# Editing a minibinder against a bacterial lyase family enzyme

Target sequence: MLDHMTFRVTDISRAKTFYSAALAPLGYSLCFEGNFGSNIVGFAYPDAAEPDGKKADVWFIDGPSPYGGPPSTSGCHLAWRAQNRAQVDAFYRAAMAAGAKDNGAPGLRPDYHANYYGAFVIDPEGNNIEAVCHLPE

Starting binder, 72 residues: SEERKRRMREIAEAFVEALRRRRAGDPDAVLIDEEEVRPQGESFYYILELAFALDGPLDTIRRALLQFIDSQ

Predicted starting complex, target first:
């Protein structure tokens, strides 16, 4: 399993606004916002195993990379697992309202499997962001 | 939770001082004592690693760390 992911973005305020909206239906909240020379935002979901009850597994940073490479992350595909189909619908609505580009409205994808219910958007950096529920409802 | 916040503040102050010493040329300064930090949470551990990797101004780092701790 992935422990955490950090994405480089060109506009941290835009990323904060977009992902605050898009990830909230999936149970995420902003857990860190700060500046260490670059601006940073982090998002966490509830996790009772953590001392503060949250796991921060997705992060966004602007400015020059300390690791080298291009100035932003783009062209990636990420999928968040939703607990139910309503969360997939809410993810899509929230992401679209926050300015995402449509890449596939919520619906069944029977070519994948009978219960595959997914929605796809393109984020401000050009990444394909998905929410998916594998449950019958 | 007040005990954890107090521990986190102690760790943050020690981290900023260790970072200052490293920048001043002390290679033996311990930035992150994993045994002290990891029990406070994975987020806090990663936040300290980011603060070291990004190498920002010490006052900025200290402010951001204390602000995070206060929100806990």
């Amino acid at each position: 399993m992935l422990d955490h992911m950090t994405f480089r973005v060109t506009d941290i305020s835009r990323a904060k606004t977009f992902y605050s909206a898009a990830l909230a239906p999936l149970g995420y909240s902003l857990c860190f916002e700060g500046n260490f020379g670059s601006n940073i935002v982090g998002f966490a979901y509830p996790d009772a195993a953590e001392p503060d009850g949250k796991k921060a597994d997705v992060w966004f940073i602007d400015g020059p990379s300390p690791y080298g490479g291009p100035p932003s992350t783009s062209g990636c595909h990420l999928a968040w697992r939703a607990q139910n189909r309503a969360q997939v619908d809410a993810f899509y609505r929230a992401a679209m309202a926050a300015g995402a580009k449509d890449n596939g409205a919520p619906g069944l994808r029977p070519d994948y499997h009978a219960n595959y219910y997914g929605a796809f958007v393109i984020d401000p950096e050009g990444n394909n962001i998905e929410a998916v529920c594998h449950l019958p409802e | 939770s007040e005990e954890r916040k107090r521990r986190m503040r102690e760790i943050a102050e020690a981290f900023v001082e260790a970072l200052r010493r490293r920048r001043a040329g002390d290679p033996d300064a311990v930035l992150i004592d994993e045994e002290e930090v990891r029990p406070q949470g994975e987020s806090f551990y990663y936040i300290l690693e980011l603060a070291f990797a990004l190498d920002g101004p010490l006052d900025t780092i200290r402010r951001a760390l204390l602000q995070f701790i206060d929100s806990q």

The target is a bacterial enzyme of the catechol 2,3-dioxygenase-like lactoylglutathione lyase family. The site combines strands and loops, with target Phe32, Phe36 and Trp59 offering aromatic surfaces to binder helices 3 and 4. Every complex here is a model, and every binding outcome is a prediction drawn from it rather than a measurement.

## Around the target's Phe32 and Phe36

The first candidate is Leu54Gly + Ala64Pro. Binder Leu54, in helix 3, lies against target Phe36, Ser38, Ile40 and Pro66, while Ala64, in helix 4, touches Phe36. The pair is predicted to be tolerated, and the starting design remains the running best. Gly54 gives up nearly all the leucine's packing, but Pro64 reaches target Phe32, Gly34 and Phe36. Binder Asp55 also gains a backbone hydrogen bond with target Phe36, and binder Gln72 meets target Asp52, so gains may offset losses.

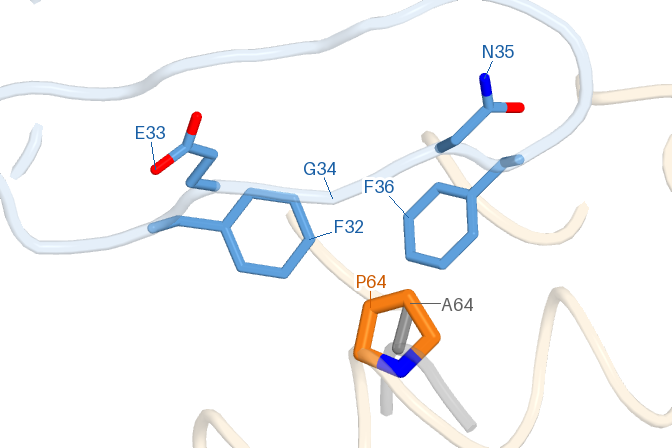
Ala64Pro beside target Phe32 through Phe36, with the old side chain gray, the new one orange and target residues blue. Throughout, dashed lines are the polar contacts of just the one model drawn; some don't hold up in repeat predictions, and the text doesn't count them.

Thr60Ala shortens a helix 4 residue that rests on target Asn35. The prediction is essentially unchanged, and the edit is not kept. Alanine only grazes Asn35, which suggests that this contact contributes little.

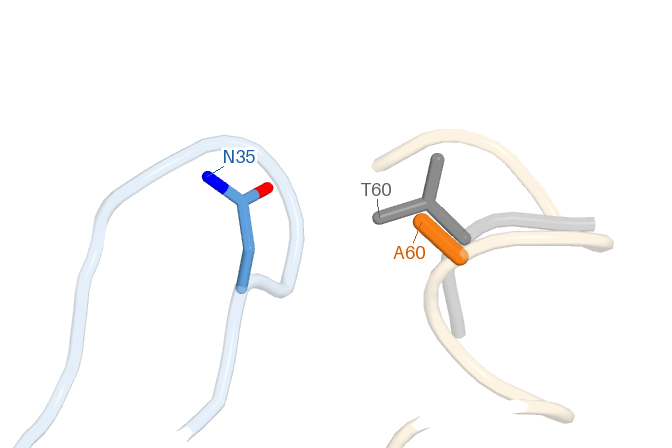
Thr60Ala next to target Asn35.

Asp55Phe + Phe68Leu alters a binder loop residue at the fringe of target Phe36 and a helix 4 residue lying against target Phe32. This candidate is predicted to be damaging and is dropped. No reliable pose emerges, so contacts cannot explain the result. Losing an aromatic pairing or placing a bulky nonpolar group in the loop could each be responsible.

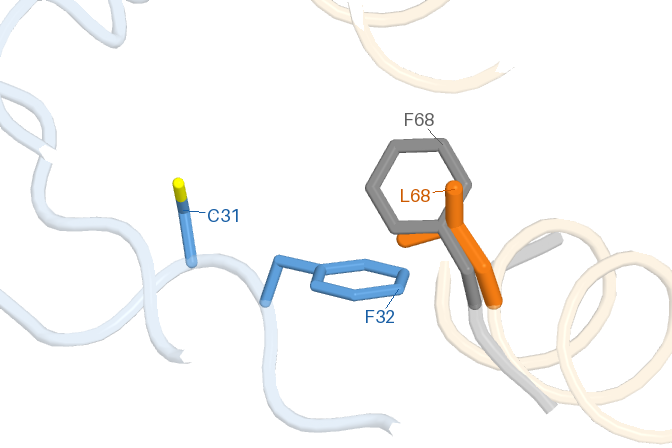
Phe68Leu with target Cys31 and Phe32.

## Helix 3 and the target's Trp59 and Tyr67

Tyr46Gln + Ala53Glu changes two positions on helix 3. Binder Tyr46 contacts target His4 and Trp59 and hydrogen bonds to Thr6, whereas Ala53 scarcely reaches target Pro66 and Tyr67. Predicted to be advantageous, the pair becomes the running best.

Gln46 still lies against target His4 and Trp59 and now hydrogen bonds to both, as well as to the Ala56 backbone. Glu53 is long enough to hydrogen bond to target Tyr67. Elsewhere, binder Ser43 gains a hydrogen bond to target Asp52, and binder Leu50 loses touch with target Ile40. The added polar contacts probably help, though this candidate cannot divide the credit between its edits.

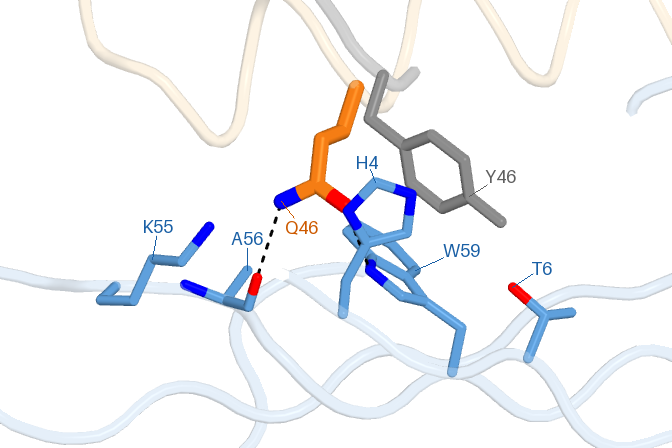
Tyr46Gln among target His4, Thr6, Ala56 and Trp59.

## The target's Cys31 to Phe36 stretch and its surroundings

Ala64Asn puts an amide where the binder's alanine touches target Phe36. It is predicted to be advantageous and is carried forward. Asn64 spreads across target Gly34, Asn35 and Phe36 and hydrogen bonds to the Asn35 backbone, while binder Glu42 gains a bond to the backbone of target Ala56. Accessible backbone in this stretch likely suits a short polar side chain.

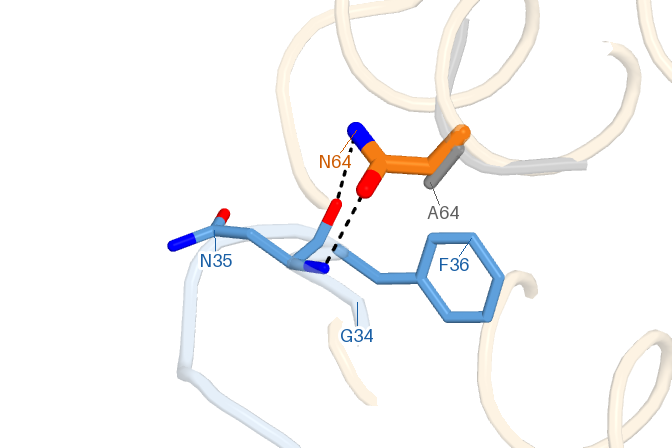
Ala64Asn against target Gly34, Asn35 and Phe36.

Next comes Glu53Met + Leu65Glu. Binder Glu53 hydrogen bonds to target Tyr67, and Leu65, in helix 4, sits against target Phe36. The combination is predicted to be severely damaging and is set aside. The model cannot place the binder with confidence. A charge beside the Phe36 ring is a plausible cost, as is losing the bond to Tyr67.

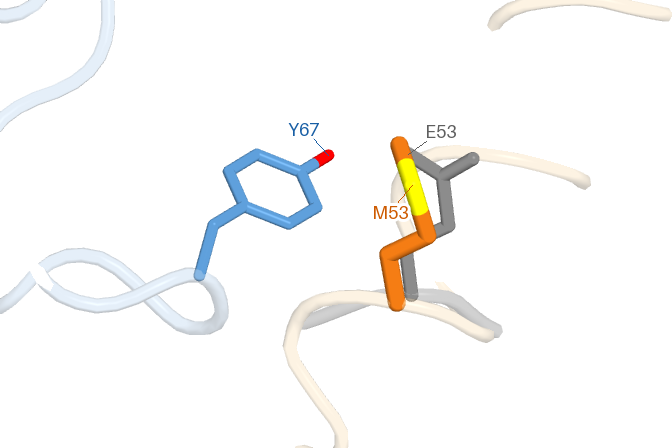
Glu53Met near target Tyr67.

Glu53Lys + Phe68Val replaces the binder's partners for target Tyr67 and Phe32, respectively. Heavy damage is predicted, so the running best stands. With no dependable pose, the reasons are inferences: lysine cannot accept a hydrogen bond as glutamate does, and valine may be too short to cover Phe32.

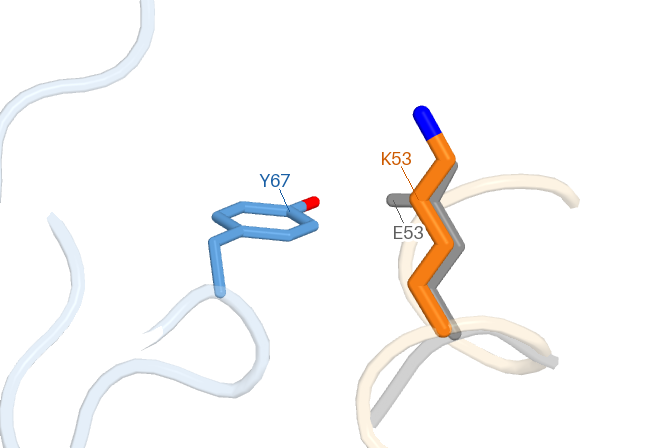
Glu53Lys near target Tyr67.

Asn64Leu exchanges the amide bonded to the target's Asn35 backbone for a nonpolar group of similar size. This single edit is predicted to be strongly damaging, and Asn64 stays. The modelled pose is uncertain, but leucine's side chain cannot make that bond. Alanine and proline also lack it yet give usable poses in earlier backgrounds, so the trouble may be greater nonpolar bulk against the backbone.

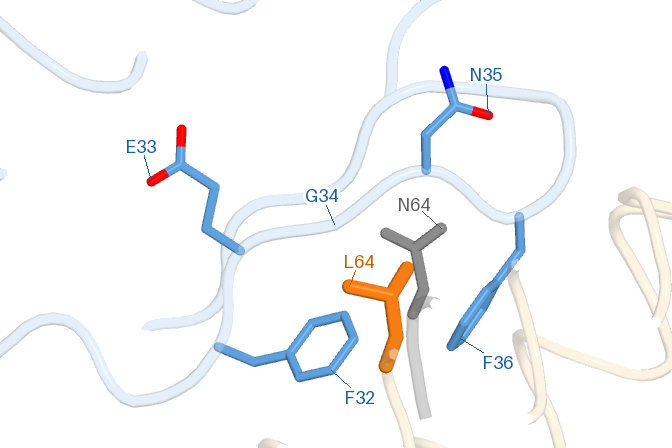
Asn64Leu alongside target Phe32 through Phe36.

Phe68Trp enlarges the binder ring that meets target Phe32. The edit is predicted to be tolerated, with no clear gain, and the running best is unchanged. Tryptophan keeps the Phe32 contact and hydrogen bonds to the backbone of target Cys31. Binder Glu42 meanwhile loses its bond to target Ala56, possibly cancelling the benefit.

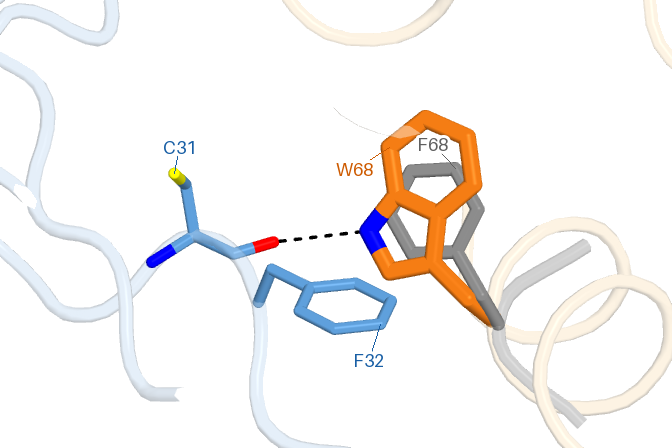
Phe68Trp with target Cys31 and Phe32.

## The turn between binder helices 3 and 4

In Gly56Val + Phe68Met, the old loop glycine shares a backbone hydrogen bond with target Phe36, and the old phenylalanine covers target Phe32. The candidate is predicted to be highly damaging and is discarded. It yields no trustworthy pose. Valine may resist a turn that glycine adopts easily, although the loss of the ring at 68 could also matter.

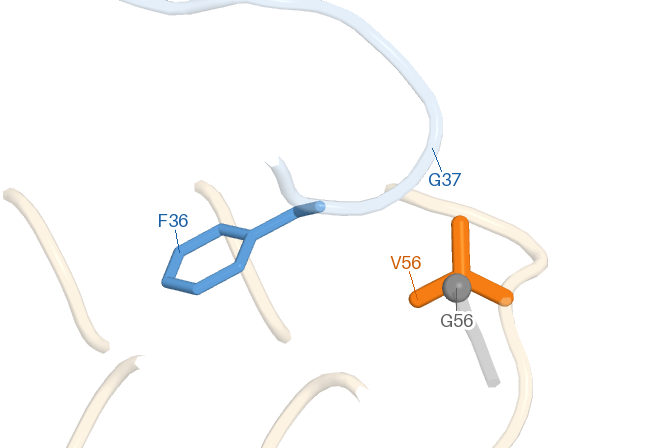
Gly56Val beside target Phe36 and Gly37.

Ala51Leu + Leu54Val redistributes bulk near the end of helix 3. Both old residues touch target Phe36, and Leu54 also reaches Ser38, Ile40, Ile61 and Pro66. The predicted damage is large, and neither edit is kept. The binder's placement is unresolved. Leucine at 51 may crowd Phe36, while valine at 54 has less reach and favors helices less. Since a candidate containing Gly54 is tolerated, shortening 54 is unlikely to be the whole explanation.

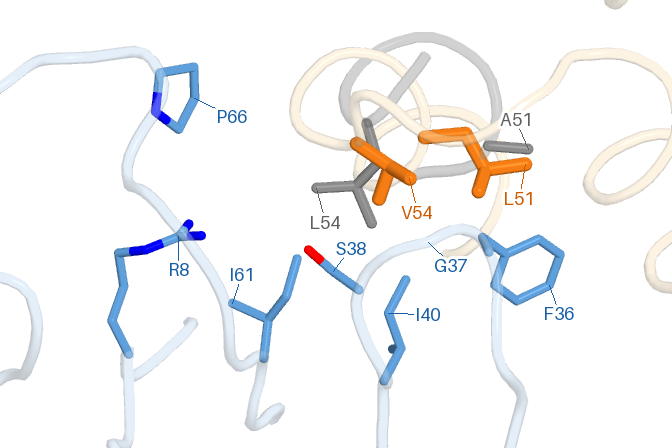
Ala51Leu + Leu54Val facing target Phe36, Ser38, Ile40, Ile61 and Pro66.

## The target's Glu50 to Ala56 segment

Glu42Ser + Ser43Thr lies early in helix 3. Binder Glu42 forms a salt bridge with target Lys55 and bonds to the Ala56 backbone, but also sits close to the acidic Asp3 and Glu50. Binder Ser43 hydrogen bonds to target Asp52. The pair is predicted to be advantageous and joins the running best.

Ser42 hydrogen bonds to target Glu50 through both backbone and side chain and still touches Lys55, while Thr43 settles against target Ala56. Relief of charge repulsion, together with these new contacts, may outweigh the lost salt bridge.

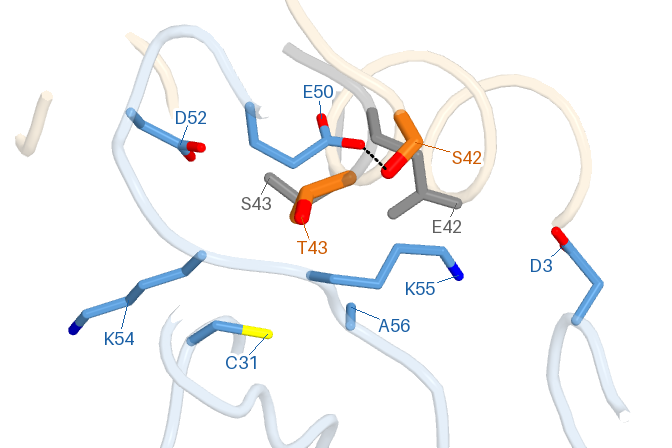
Glu42Ser + Ser43Thr among target Asp3, Glu50, Asp52, Lys55 and Ala56.

Thr43Ile + Phe68Trp changes the binder residues resting on target Ala56 and Phe32. The prediction is advantageous, and both edits are carried forward. Ile43 contacts target Cys31, Lys54 and Ala56, and Trp68 again adds a bond to the Cys31 backbone. Binder Ser42 loses contact with target Lys55, and binder Gln46 loses its packing with His4 and its bond to Trp59. Because Phe68Trp alone is neutral in an earlier background, the wider packing of isoleucine is the likelier contributor, though the two may cooperate.

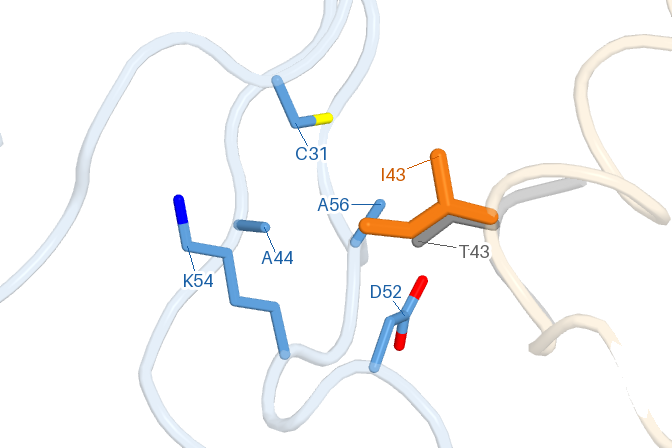
Thr43Ile surrounded by target Cys31, Ala44, Lys54 and Ala56.

## Contacts with target Tyr67, Phe36 and Asn35

Glu53Asn shortens and neutralizes the binder side chain bonded to target Tyr67. It is predicted to be damaging, so Glu53 is retained. Asn53 only brushes target Pro66 and Tyr67, and binder Ser42, Leu54 and Thr60 each lose a contact. Glutamate's reach, and perhaps its charge, appears to matter here.

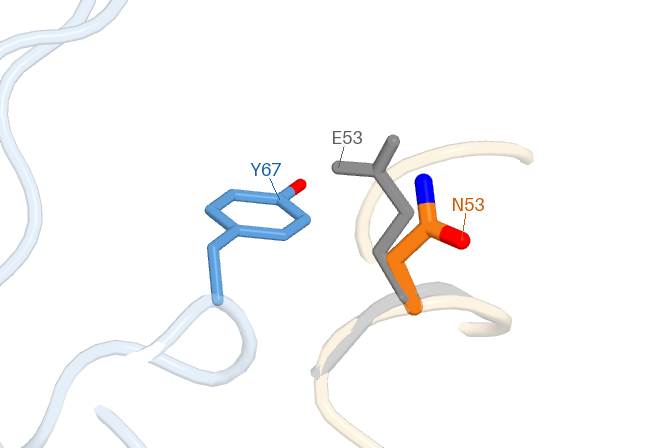
Glu53Asn near target Tyr67.

Leu65Trp enlarges one of the binder's contacts with target Phe36. The swap is predicted to be tolerated but is not adopted. Trp65 still meets Phe36, and binder Gln46 recovers contacts with target His4 and Trp59. In exchange, binder Gly56 loses its backbone bond, and Ile43 and Leu54 lose some packing, which suggests an even trade.

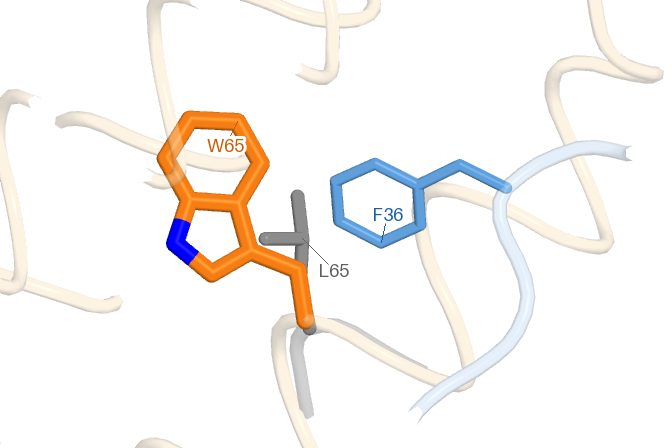
Leu65Trp against target Phe36.

Asn64Glu places a longer, charged side chain where the binder's asparagine spans target Gly34 through Phe36. The edit is predicted to be damaging and is left out. Glu64 keeps the same contacts, including the bond to the Asn35 backbone, so these do not explain the decline. Binder Thr60 loses contact with target Asn35, but that contact seems dispensable in Thr60Ala. The cost of partly burying a charge is one possibility.

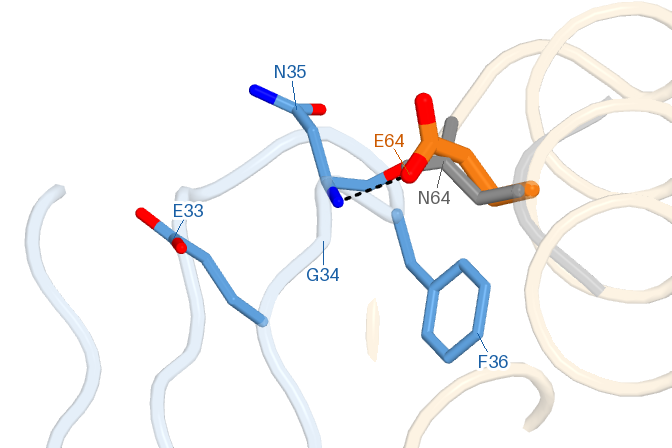
Asn64Glu alongside target Glu33, Gly34, Asn35 and Phe36.

## The whole interface

The overall best carries Glu42Ser + Ser43Ile + Tyr46Gln + Ala53Glu + Ala64Asn + Phe68Trp. It ranks far above the start in predicted binding, with a confidently modelled interface.

Final binder: SEERKRRMREIAEAFVEALRRRRAGDPDAVLIDEEEVRPQGSIFYQILELAFELDGPLDTIRRNLLQWIDSQ

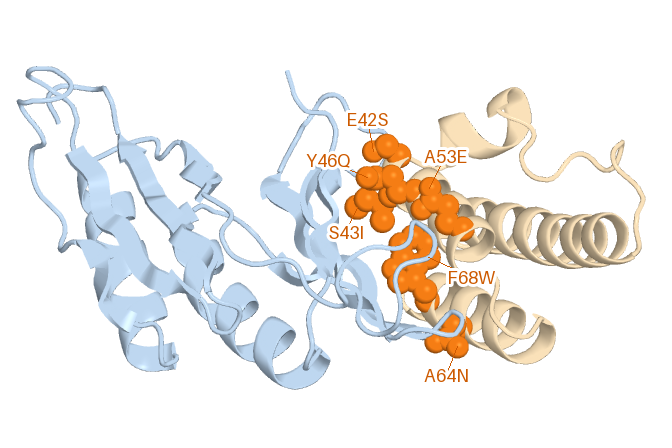
The final complex, with the target pale blue, the binder pale orange and side chains that differ from the start as orange spheres.

The predictions favor a nonpolar cradle for target Phe36, built from binder Ile47, Leu50, Ala51, Leu54, Ile61 and Leu65, with Gly56 supplying a backbone hydrogen bond. They also favor an aromatic ring at binder position 68 against target Phe32, although its nonaromatic replacements are seen only in paired edits, and a branched nonpolar residue at 43 near target Cys31 and Ala56.

Around this core, the favored binder residues are polar and of suitable length: serine at 42 for target Glu50, glutamine at 46 for the Ala56 backbone, glutamate at 53 for Tyr67 and asparagine at 64 for the Asn35 backbone. Position 60 accepts alanine, and 65 accepts tryptophan. The predictions argue against leucine or glutamate at 64 and asparagine at 53. Less certainly, because the evidence comes from pairs, they disfavor an acid at 42, bulk at 51, valine at 56 and a charge at 65.